Tuning an antibody against a DNA repair methyltransferase

An arginine projects from a helix of our target, the methylated-DNA--[protein]-cysteine S-methyltransferase of Armatimonadota. With a tyrosine, a leucine and a methionine for neighbours, it places a charged hydrogen-bond donor beside a nonpolar surface. Our binder is an antibody Fv, with VH and VL each numbered sequentially. All structures and binding effects described here come from prediction rather than measurement.

Target sequence: MDELWELVKKIPRGRVAAYGALGAALSRPVSGYLVGRMMANCPPDVPWWRVVDRHGKMVVAKRDPVAAETQRRRLENEKTEMADEDTVSPSAFIDPDLL

Starting design: VH: QVQLVQSGAEVKKPGSSVKVSCKASGYTSTDTISHWVRQAPGQGLEWIGYIIPVLGYTEYNQKFKDKATITADESTNTAYMELSSLRSEDTAVYYCARNDEYRYYWGQGTLVTVSS VL: DIQMTQSPSTLSASVGDRVTITCSASSSVYNVHWYQQKPGKAPKLLIYTTNKLQSGVPARFSGSGSGTEFTLTISSLQPDDFATYYCHQTGYNRYTFGQGTKVEVK

Co-folded model of the target and the binder:
């Protein structure tokens, strides 16, 4: 069982975590870069839309605008606090080390 | 300064297996991805798969899921690729490559020849 | 999977020519990398992240593009530049190469 996927599954509805914070919380710490590479292969039962960059940005937009729109809609449906149309509020972030 | 050194050429019979090694030297970061790429005679480059050695996490090109097994030994800074059920169509040069966010390094290639 | 299609497949050129190679992606990608390969040698990175020149690569090489269309340009072809060139994308979950462009002496 992949430790990253289990950690992401623990992110509550309406909350988000940063790629770098998730990487730092693994038993073998890795950068947000490597977390991002793994997230591209995310299993369907993992709530991938709850992962954003440290600035609250949905970085999948650089690669896939359809996925970025899907992410935005899912965060809205979960009532995730937004700082603006495309930016998740700092108040919505959780620390993965506390999961 | 980073160097990737692969194991030597192999001549194999159809149906057998081969394990190619790729030792990295001069590399100190655990934040890396190790890749395997093949090139059949007269053809282009074909990505096989990768491993993130610190996590043991692998991804494969669908074409090679039943052919290749990629592993790594973090203590020796060495990646491995095992090819099973070899066929003549598997004759190729097999390259390892390794990257972090900013840099890519390639091994010298390992020729695997499969002939009866 | 993202398909990378290079054009042309083969190009005949003379020393001093301006050479342009194109790479088309089947759907939008963030960046493309360019490699040079000579017979019997491992690929050599020339351009990373679409337009950044790798250390030690001559300034006559340049890259550009975005979305689905990317180019490699050699401003004045030198004898050392007769080789096969590959584009490569790493922005999705699969790493794919173009089929290659062989630049050969005219």
């Amino acid at each position: 069982m992949d430790e990253l996927w289990e950690l992401v599954k623990k992110i509550p509805r309406g909350r988000v975590a940063a790629y770098g914070a998730l990487g730092a919380a693994l038993s073998r710490p890795v950068s947000g870069y490597l977390v991002g590479r793994m997230m591209a292969n995310c299993p369907p039962d993992v709530p991938w839309w709850r992962v954003v960059d440290r600035h609250g940005k949905m970085v999948v937009a650089k690669r896939d605008p359809v996925a970025a729109e899907t992410q935005r809609r899912r965060l809205e449906n979960e009532k995730t606090e937004m700082a603006d149309e495309d930016t998740v509020s700092p108040s919505a972030f959780i620390d993965p080390d506390l999961l | 300064q980073v160097q990737l050194v692969q194991s030597g050429a192999e001549v194999k019979k159809p149906g057998s297996s081969v394990k190619v090694s790729c030792k990295a030297s001069g590399y100190t970061s655990t934040d890396t991805i190790s890749h395997w790429v093949r090139q059949a005679p007269g053809q282009g480059l074909e990505w096989i798969g990768y491993i993130i050695p610190v996590l043991g996490y692998t991804e494969y090109n669908q074409k090679f899921k039943d052919k290749a097994t990629i592993t790594a030994d973090e203590s020796t800074n060495t990646a491995y690729m095992e090819l099973s059920s070899l066929r003549s169509e598997d004759t190729a040069v097999y390259y390892c490559a390794r990257n972090d966010e900013y840099r890519y390094y390639w091994g010298q290639g390992t020729l695997v020849t499969v002939s009866s | 999977d993202i398909q990378m299609t290079q054009s042309p497949s083969t190009l005949s050129a003379s020393v001093g020519d301006r050479v342009t190679i194109t790479c088309s992606a089947s759907s939008s990608v963030y960046n493309v990398h360019w490699y040079q390969q000579k017979p019997g040698k491992a690929p050599k990175l020339l351009i990373y992240t679409t337009n950044k020149l790798q250390s030690g690569v001559p300034a006559r090489f340049s890259g550009s593009g975005s979305g689905t269309e990317f180019t490699l340009t050699i401003s004045s072809l030198q004898p050392d530049d007769f080789a096969t060139y590959y584009c490569h994308q790493t922005g999705y979950n699969r790493y794919t190469f173009g089929q290659g462009t062989k630049v050969e002496v005219k």

In the starting model, that arginine, target Arg37, hydrogen bonds to VL Tyr95 and the backbone of VL Thr90. VH Ile33 rests against target Tyr33, Leu34 and Arg37, while VH Asp31 hydrogen bonds to target Ser31. In CDR-H2, VH Ile52, Leu55 and Tyr57 gather around target Met38, and VH Glu74 in the framework forms a salt bridge with target Arg28. This is our first reference, and any design that improves on the reference replaces it.

With VH E59D + VL Y30K + VL Y95F installed, the antibody is predicted to be a far inferior binder. In the reference, VH Glu59 touches target Asn41, VL Tyr30 lies against target Lys62, and VL Tyr95 bonds to target Arg37. The variant cannot be placed reliably, so we can only reason from chemistry: aspartate shortens the reach, lysine puts like charges together, and phenylalanine lacks the hydroxyl. Any of these could contribute, and none is kept.

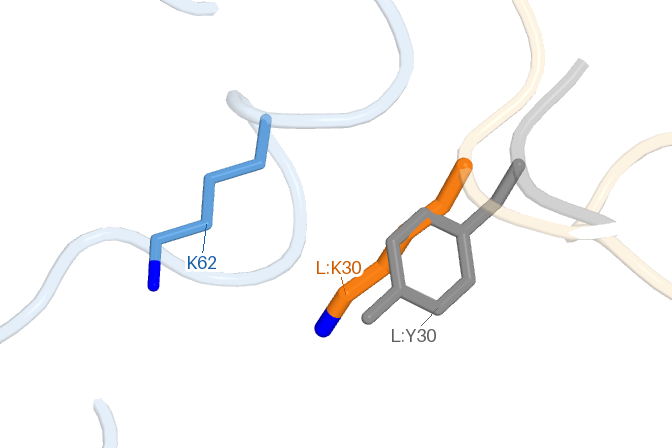
VL Y30K beside target Lys62, with the old side chain in gray, the new one in orange and the target residue in blue. The close-ups each come from a single predicted structure, whose polar contacts are dashed; the text goes by what most predictions agree on, which may be fewer bonds.

It is through VH Y50G that the binder is next modified, and its predicted affinity falls. The tyrosine only grazes target Arg37 and Asn41, and glycine makes no lasting contact. Nearby, VL Asn93 loses its hydrogen bond and packing with target Asn41, although VL Tyr92 picks up target Ala40. The ring may therefore support neighbouring loops, and we retain it.

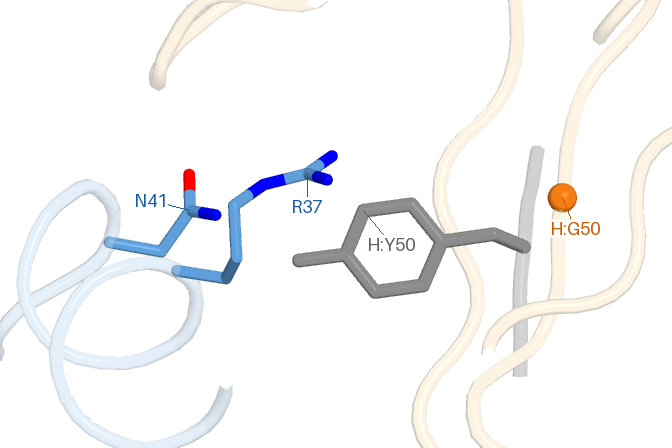
VH Y50G with target Arg37 and Asn41.

Looking at VH D31V, the computed binding verdict is strongly unfavorable. The aspartate in CDR-H1 hydrogen bonds to both the backbone and side chain of target Ser31 and touches target Leu34. Valine's side chain can accept no hydrogen bonds, and no dependable binding arrangement emerges. We infer that the carboxylate helps locate the antibody, and the reference stands.

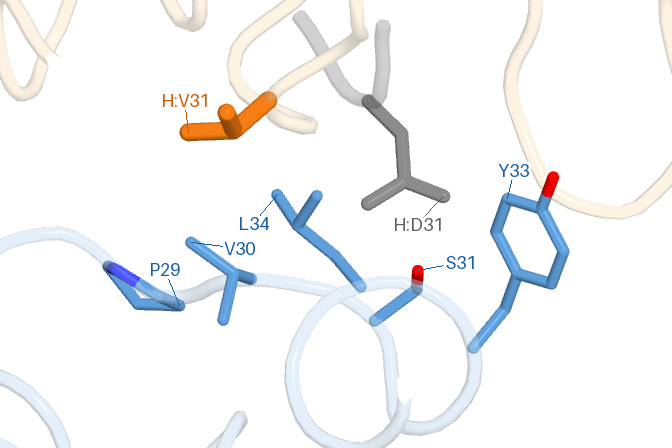
VH D31V with target Pro29, Val30, Ser31, Tyr33 and Leu34.

A quick pass on VL N31E suggests that it helps predicted binding. This CDR-L1 asparagine has no steady partner, whereas glutamate forms a salt bridge with target Arg63. Added length and negative charge plausibly supply enough attraction to outweigh a hydrogen bond lost between VL Asn93 and target Asn41. This design becomes the reference.

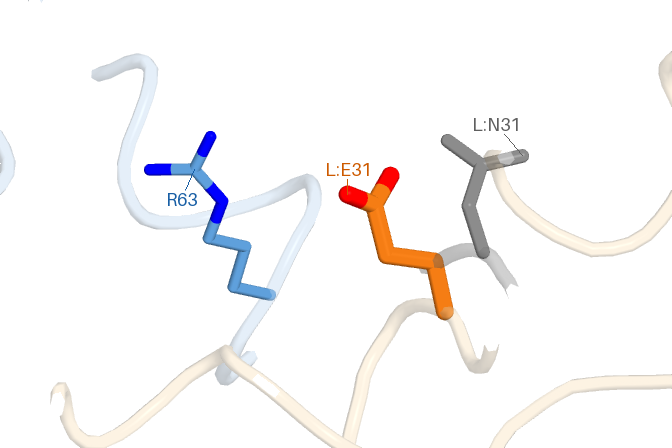
VL N31E with target Arg63.

With VH L55V installed, we expect an inferior binder. In the current reference, the leucine nestles against target Met1, Val30 and Met38. Valine only brushes target Arg28, Val30 and Met38, and VH Tyr57 loses touch with target Trp5. Both side chains are hydrophobic, but valine is a carbon shorter and apparently cannot fill the space. Leucine stays.

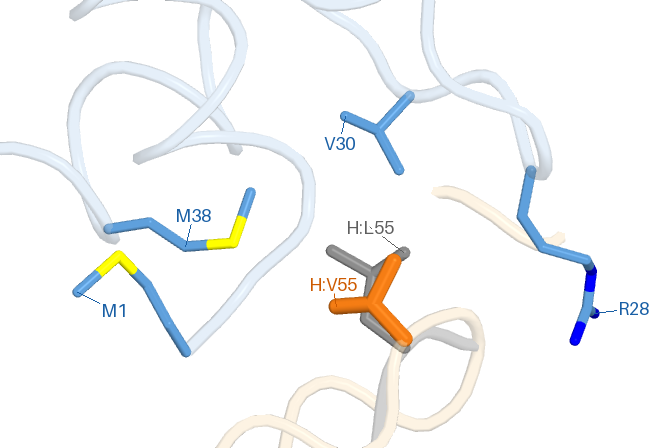
VH L55V with target Met1, Arg28, Val30 and Met38.

When the binder is modified through VH L55V + VL Y30S + VL Y92G, its modelled affinity falls. VH Val55 keeps only target Met1, and VH Tyr57 again leaves target Trp5. VL Ser30 gives up the tyrosine's contact with target Arg63 but stays against target Lys62, adding a hydrogen bond between their backbones. Where VL Tyr92 skimmed target Ala40 and Asn41, the glycine backbone bonds to target Arg37, and VL Asn93 regains its bond to target Asn41. These polar gains may fail to repay the lost packing, though the VL mutations cannot be judged separately. The reference is unchanged.

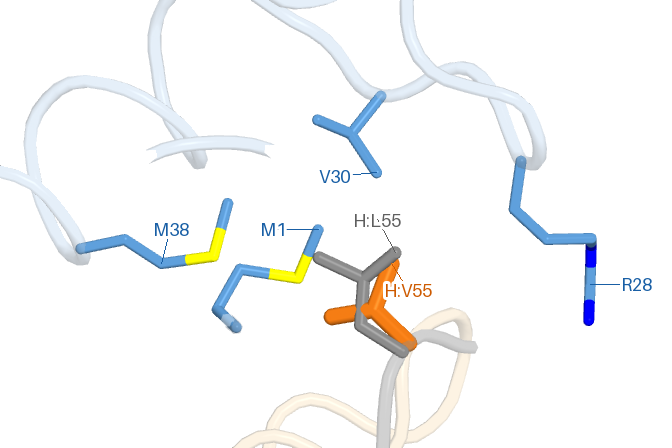
VH L55V in the combined design, with target Met1, Arg28, Val30 and Met38.

Looking at VH T32Y + VH I33L + VL Y30S, the predicted verdict is favorable. VH residue 32 grazes target Leu34 before and after, VH Leu33 inherits the contacts with target Tyr33, Leu34 and Arg37, and VL Ser30 retains target Lys62 and Arg63. VH Tyr57 loses a contact with target Met1. Leucine's different branching might suit the helix, but the contacts do not explain the gain or single out a mutation. All three join VL N31E in the new reference.

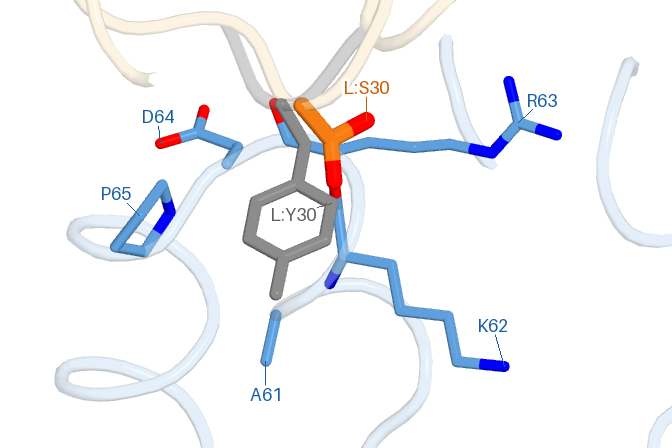
VL Y30S beside the target stretch from Ala61 to Pro65.

On a quick pass, VH Y57F seems to hurt modelled binding. Tyrosine lies against target Trp5 and Met38, while phenylalanine keeps Met38 but trades Trp5 for target Met1 and Asn41. VL Ser30 also loses target Arg63. Since only a hydroxyl is removed, that group may help set the ring's position. We keep tyrosine.

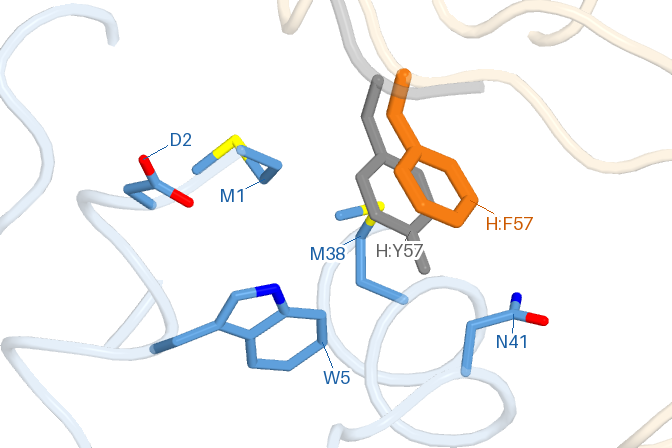
VH Y57F with target Met1, Asp2, Trp5, Met38 and Asn41.

With VH L55V installed in the present reference, the prediction is again an inferior binder. Leucine's packing against target Val30 and Met38 gives way to glancing contact with target Met1 and Met38. VH Tyr57 exchanges target Trp5 and Met38 for Met1, and VH Leu33 loses target Arg37, although VH Val54 gains target Val30. Shortening this side chain seems to unsettle its neighbours, and leucine remains.

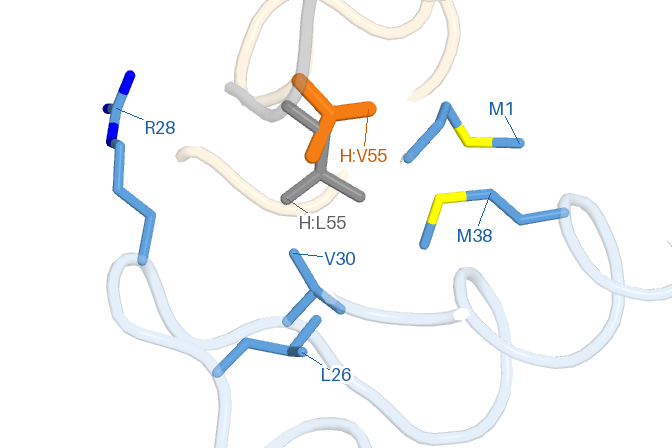
VH L55V with target Met1, Leu26, Arg28, Val30 and Met38.

It is through VH L33Y + VL G91L + VL N93A that the binder is now modified, and its computed affinity falls steeply. In the reference, VH Leu33 sits against target Tyr33, Leu34 and Arg37. VL Gly91 lightly touches target Arg37 and Arg63, as VL Asn93 does target Ala40 and Asn41. The variant yields no trustworthy complex. Tyrosine and leucine may crowd the space around target Arg37, and alanine removes a polar group, but we cannot apportion the loss. None is carried forward.

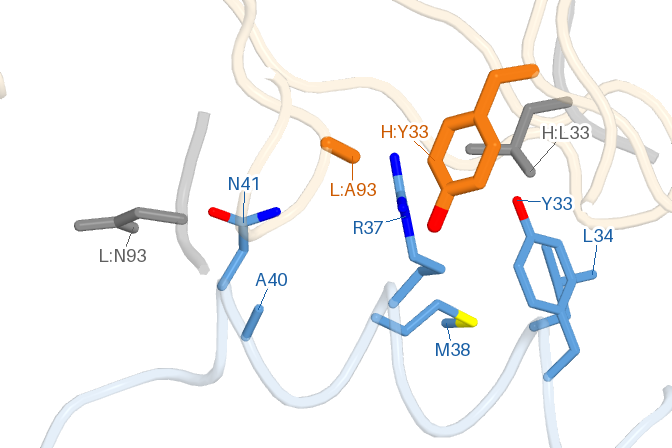
VH L33Y + VL N93A with target Tyr33, Leu34, Arg37, Met38, Ala40 and Asn41.

Looking at VH E59Y, the modelled binding verdict is favorable. Both glutamate and tyrosine contact target Asn41, but neighbouring VH Tyr57 now hydrogen bonds to that residue, while VH Leu55 lets go of target Met38. A broad, neutral ring may cover the amide better and help align that bond. This design becomes the reference.

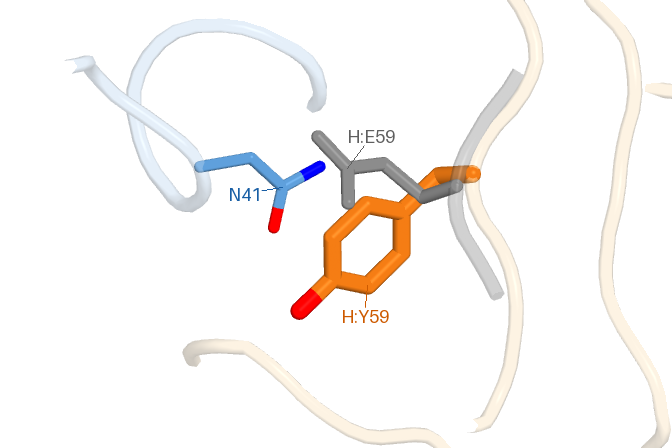
VH E59Y with target Asn41.

A quick pass on VH Y57F in this background suggests that it hurts predicted binding severely. Phenylalanine preserves the contacts with target Trp5 and Met38, and VH Leu55 even recovers Met38, but the hydrogen bond to target Asn41 disappears. Notice that the penalty is larger than before, probably because the hydroxyl now has a partner to lose. The reference keeps its tyrosine.

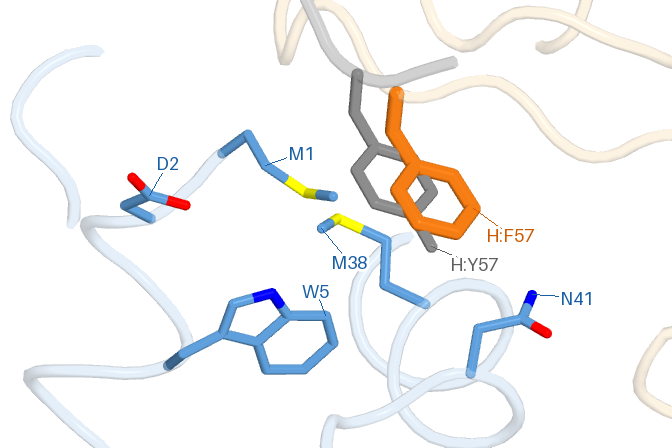
VH Y57F shown with target Met1, Asp2, Trp5, Met38 and Asn41.

With VH G56S installed, we expect a roughly equivalent binder. Neither glycine nor serine holds a contact with the target, and a new one between VH Ile52 and target Leu34 brings no clear benefit. The loop apparently tolerates a small side chain here, but the mutation is not adopted.

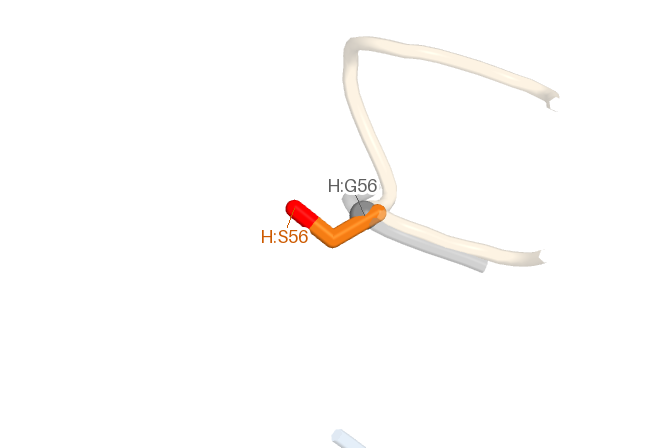
VH G56S, with no target residue close enough to be drawn.

When the binder is modified through VH S29I, its predicted affinity falls sharply. The serine has no steady target partner, and the variant's placement is too uncertain to read, so contacts offer no explanation. Perhaps a bulky, branched residue distorts CDR-H1, which carries VH Asp31 and Leu33. Serine stays.

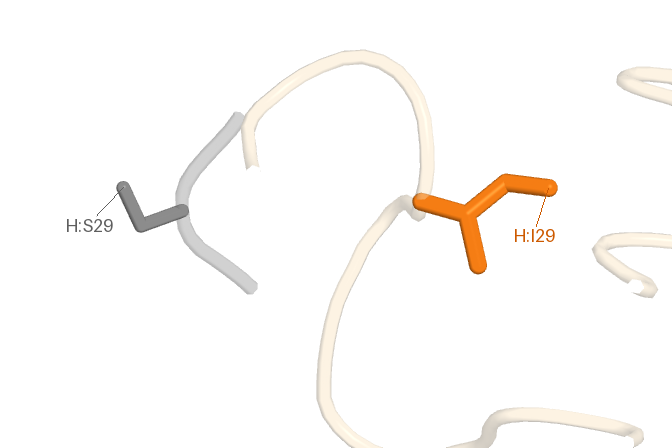
VH S29I laid onto the reference pose, with no target residue close enough to be drawn.

Looking at VH T30S, the computed verdict is about neutral. Neither residue engages the target steadily, and serine keeps the hydroxyl while shedding only a methyl group, which presumably leaves the loop intact. The reference is unchanged.

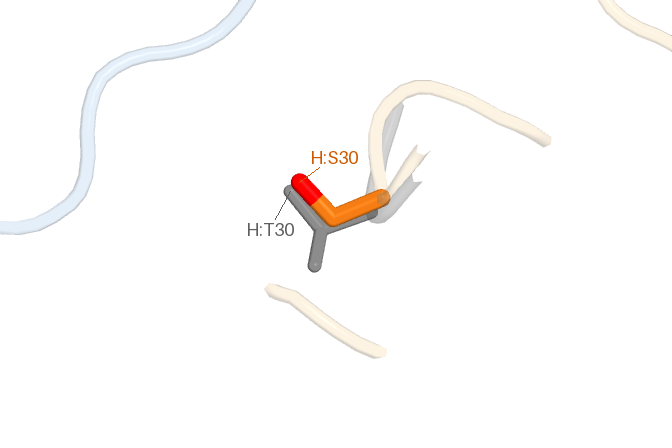
VH T30S, with no target residue near enough to appear.

The best design overall carries VH T32Y + VH I33L + VH E59Y + VL Y30S + VL N31E. It is predicted to bind far better than the starting antibody, and its interface is modelled with confidence.

Final design: VH: QVQLVQSGAEVKKPGSSVKVSCKASGYTSTDYLSHWVRQAPGQGLEWIGYIIPVLGYTYYNQKFKDKATITADESTNTAYMELSSLRSEDTAVYYCARNDEYRYYWGQGTLVTVSS VL: DIQMTQSPSTLSASVGDRVTITCSASSSVSEVHWYQQKPGKAPKLLIYTTNKLQSGVPARFSGSGSGTEFTLTISSLQPDDFATYYCHQTGYNRYTFGQGTKVEVK

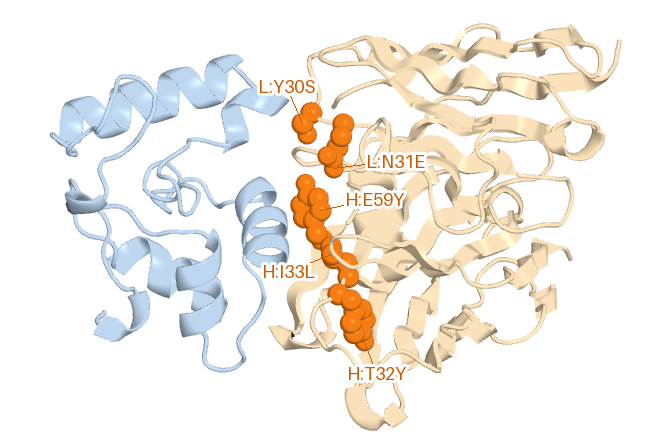
The whole final complex, with the target in pale blue, the binder in pale orange and side chains that differ from the start as orange spheres.

What, then, does this target want? At the centre, the predictions favor aliphatic side chains of suitable reach: VH Leu33 against target Leu34 and Arg37, VH Ile52 against target Met38, and VH Leu55 against target Leu26 and Val30. Around target Asn41 they favor tyrosines, with VH Tyr50 and Tyr57 supplying hydrogen bonds and VH Tyr59 supplying packing. VH Tyr57 also covers target Trp5 and Met38.

Polar partners complete the modelled interface. VH Asp31 holds target Ser31, VH Glu74 and the VH Val54 backbone hold target Arg28, VH Asn99 and Glu101 meet target Tyr33, and the VL Thr90 backbone bonds to target Arg37. Near target Arg63, glutamate is favored at VL position 31, although the final model shows a hydrogen bond from VL Ser30 rather than the earlier salt bridge.

The predictions argue against shortening VH Leu55, removing the ring of VH Tyr50 or the hydroxyl of VH Tyr57, and placing branched hydrophobic residues at VH positions 29 or 31. More tentatively, because those mutations come only in combination, they disfavor extra bulk around target Arg37 and positive charge beside target Lys62.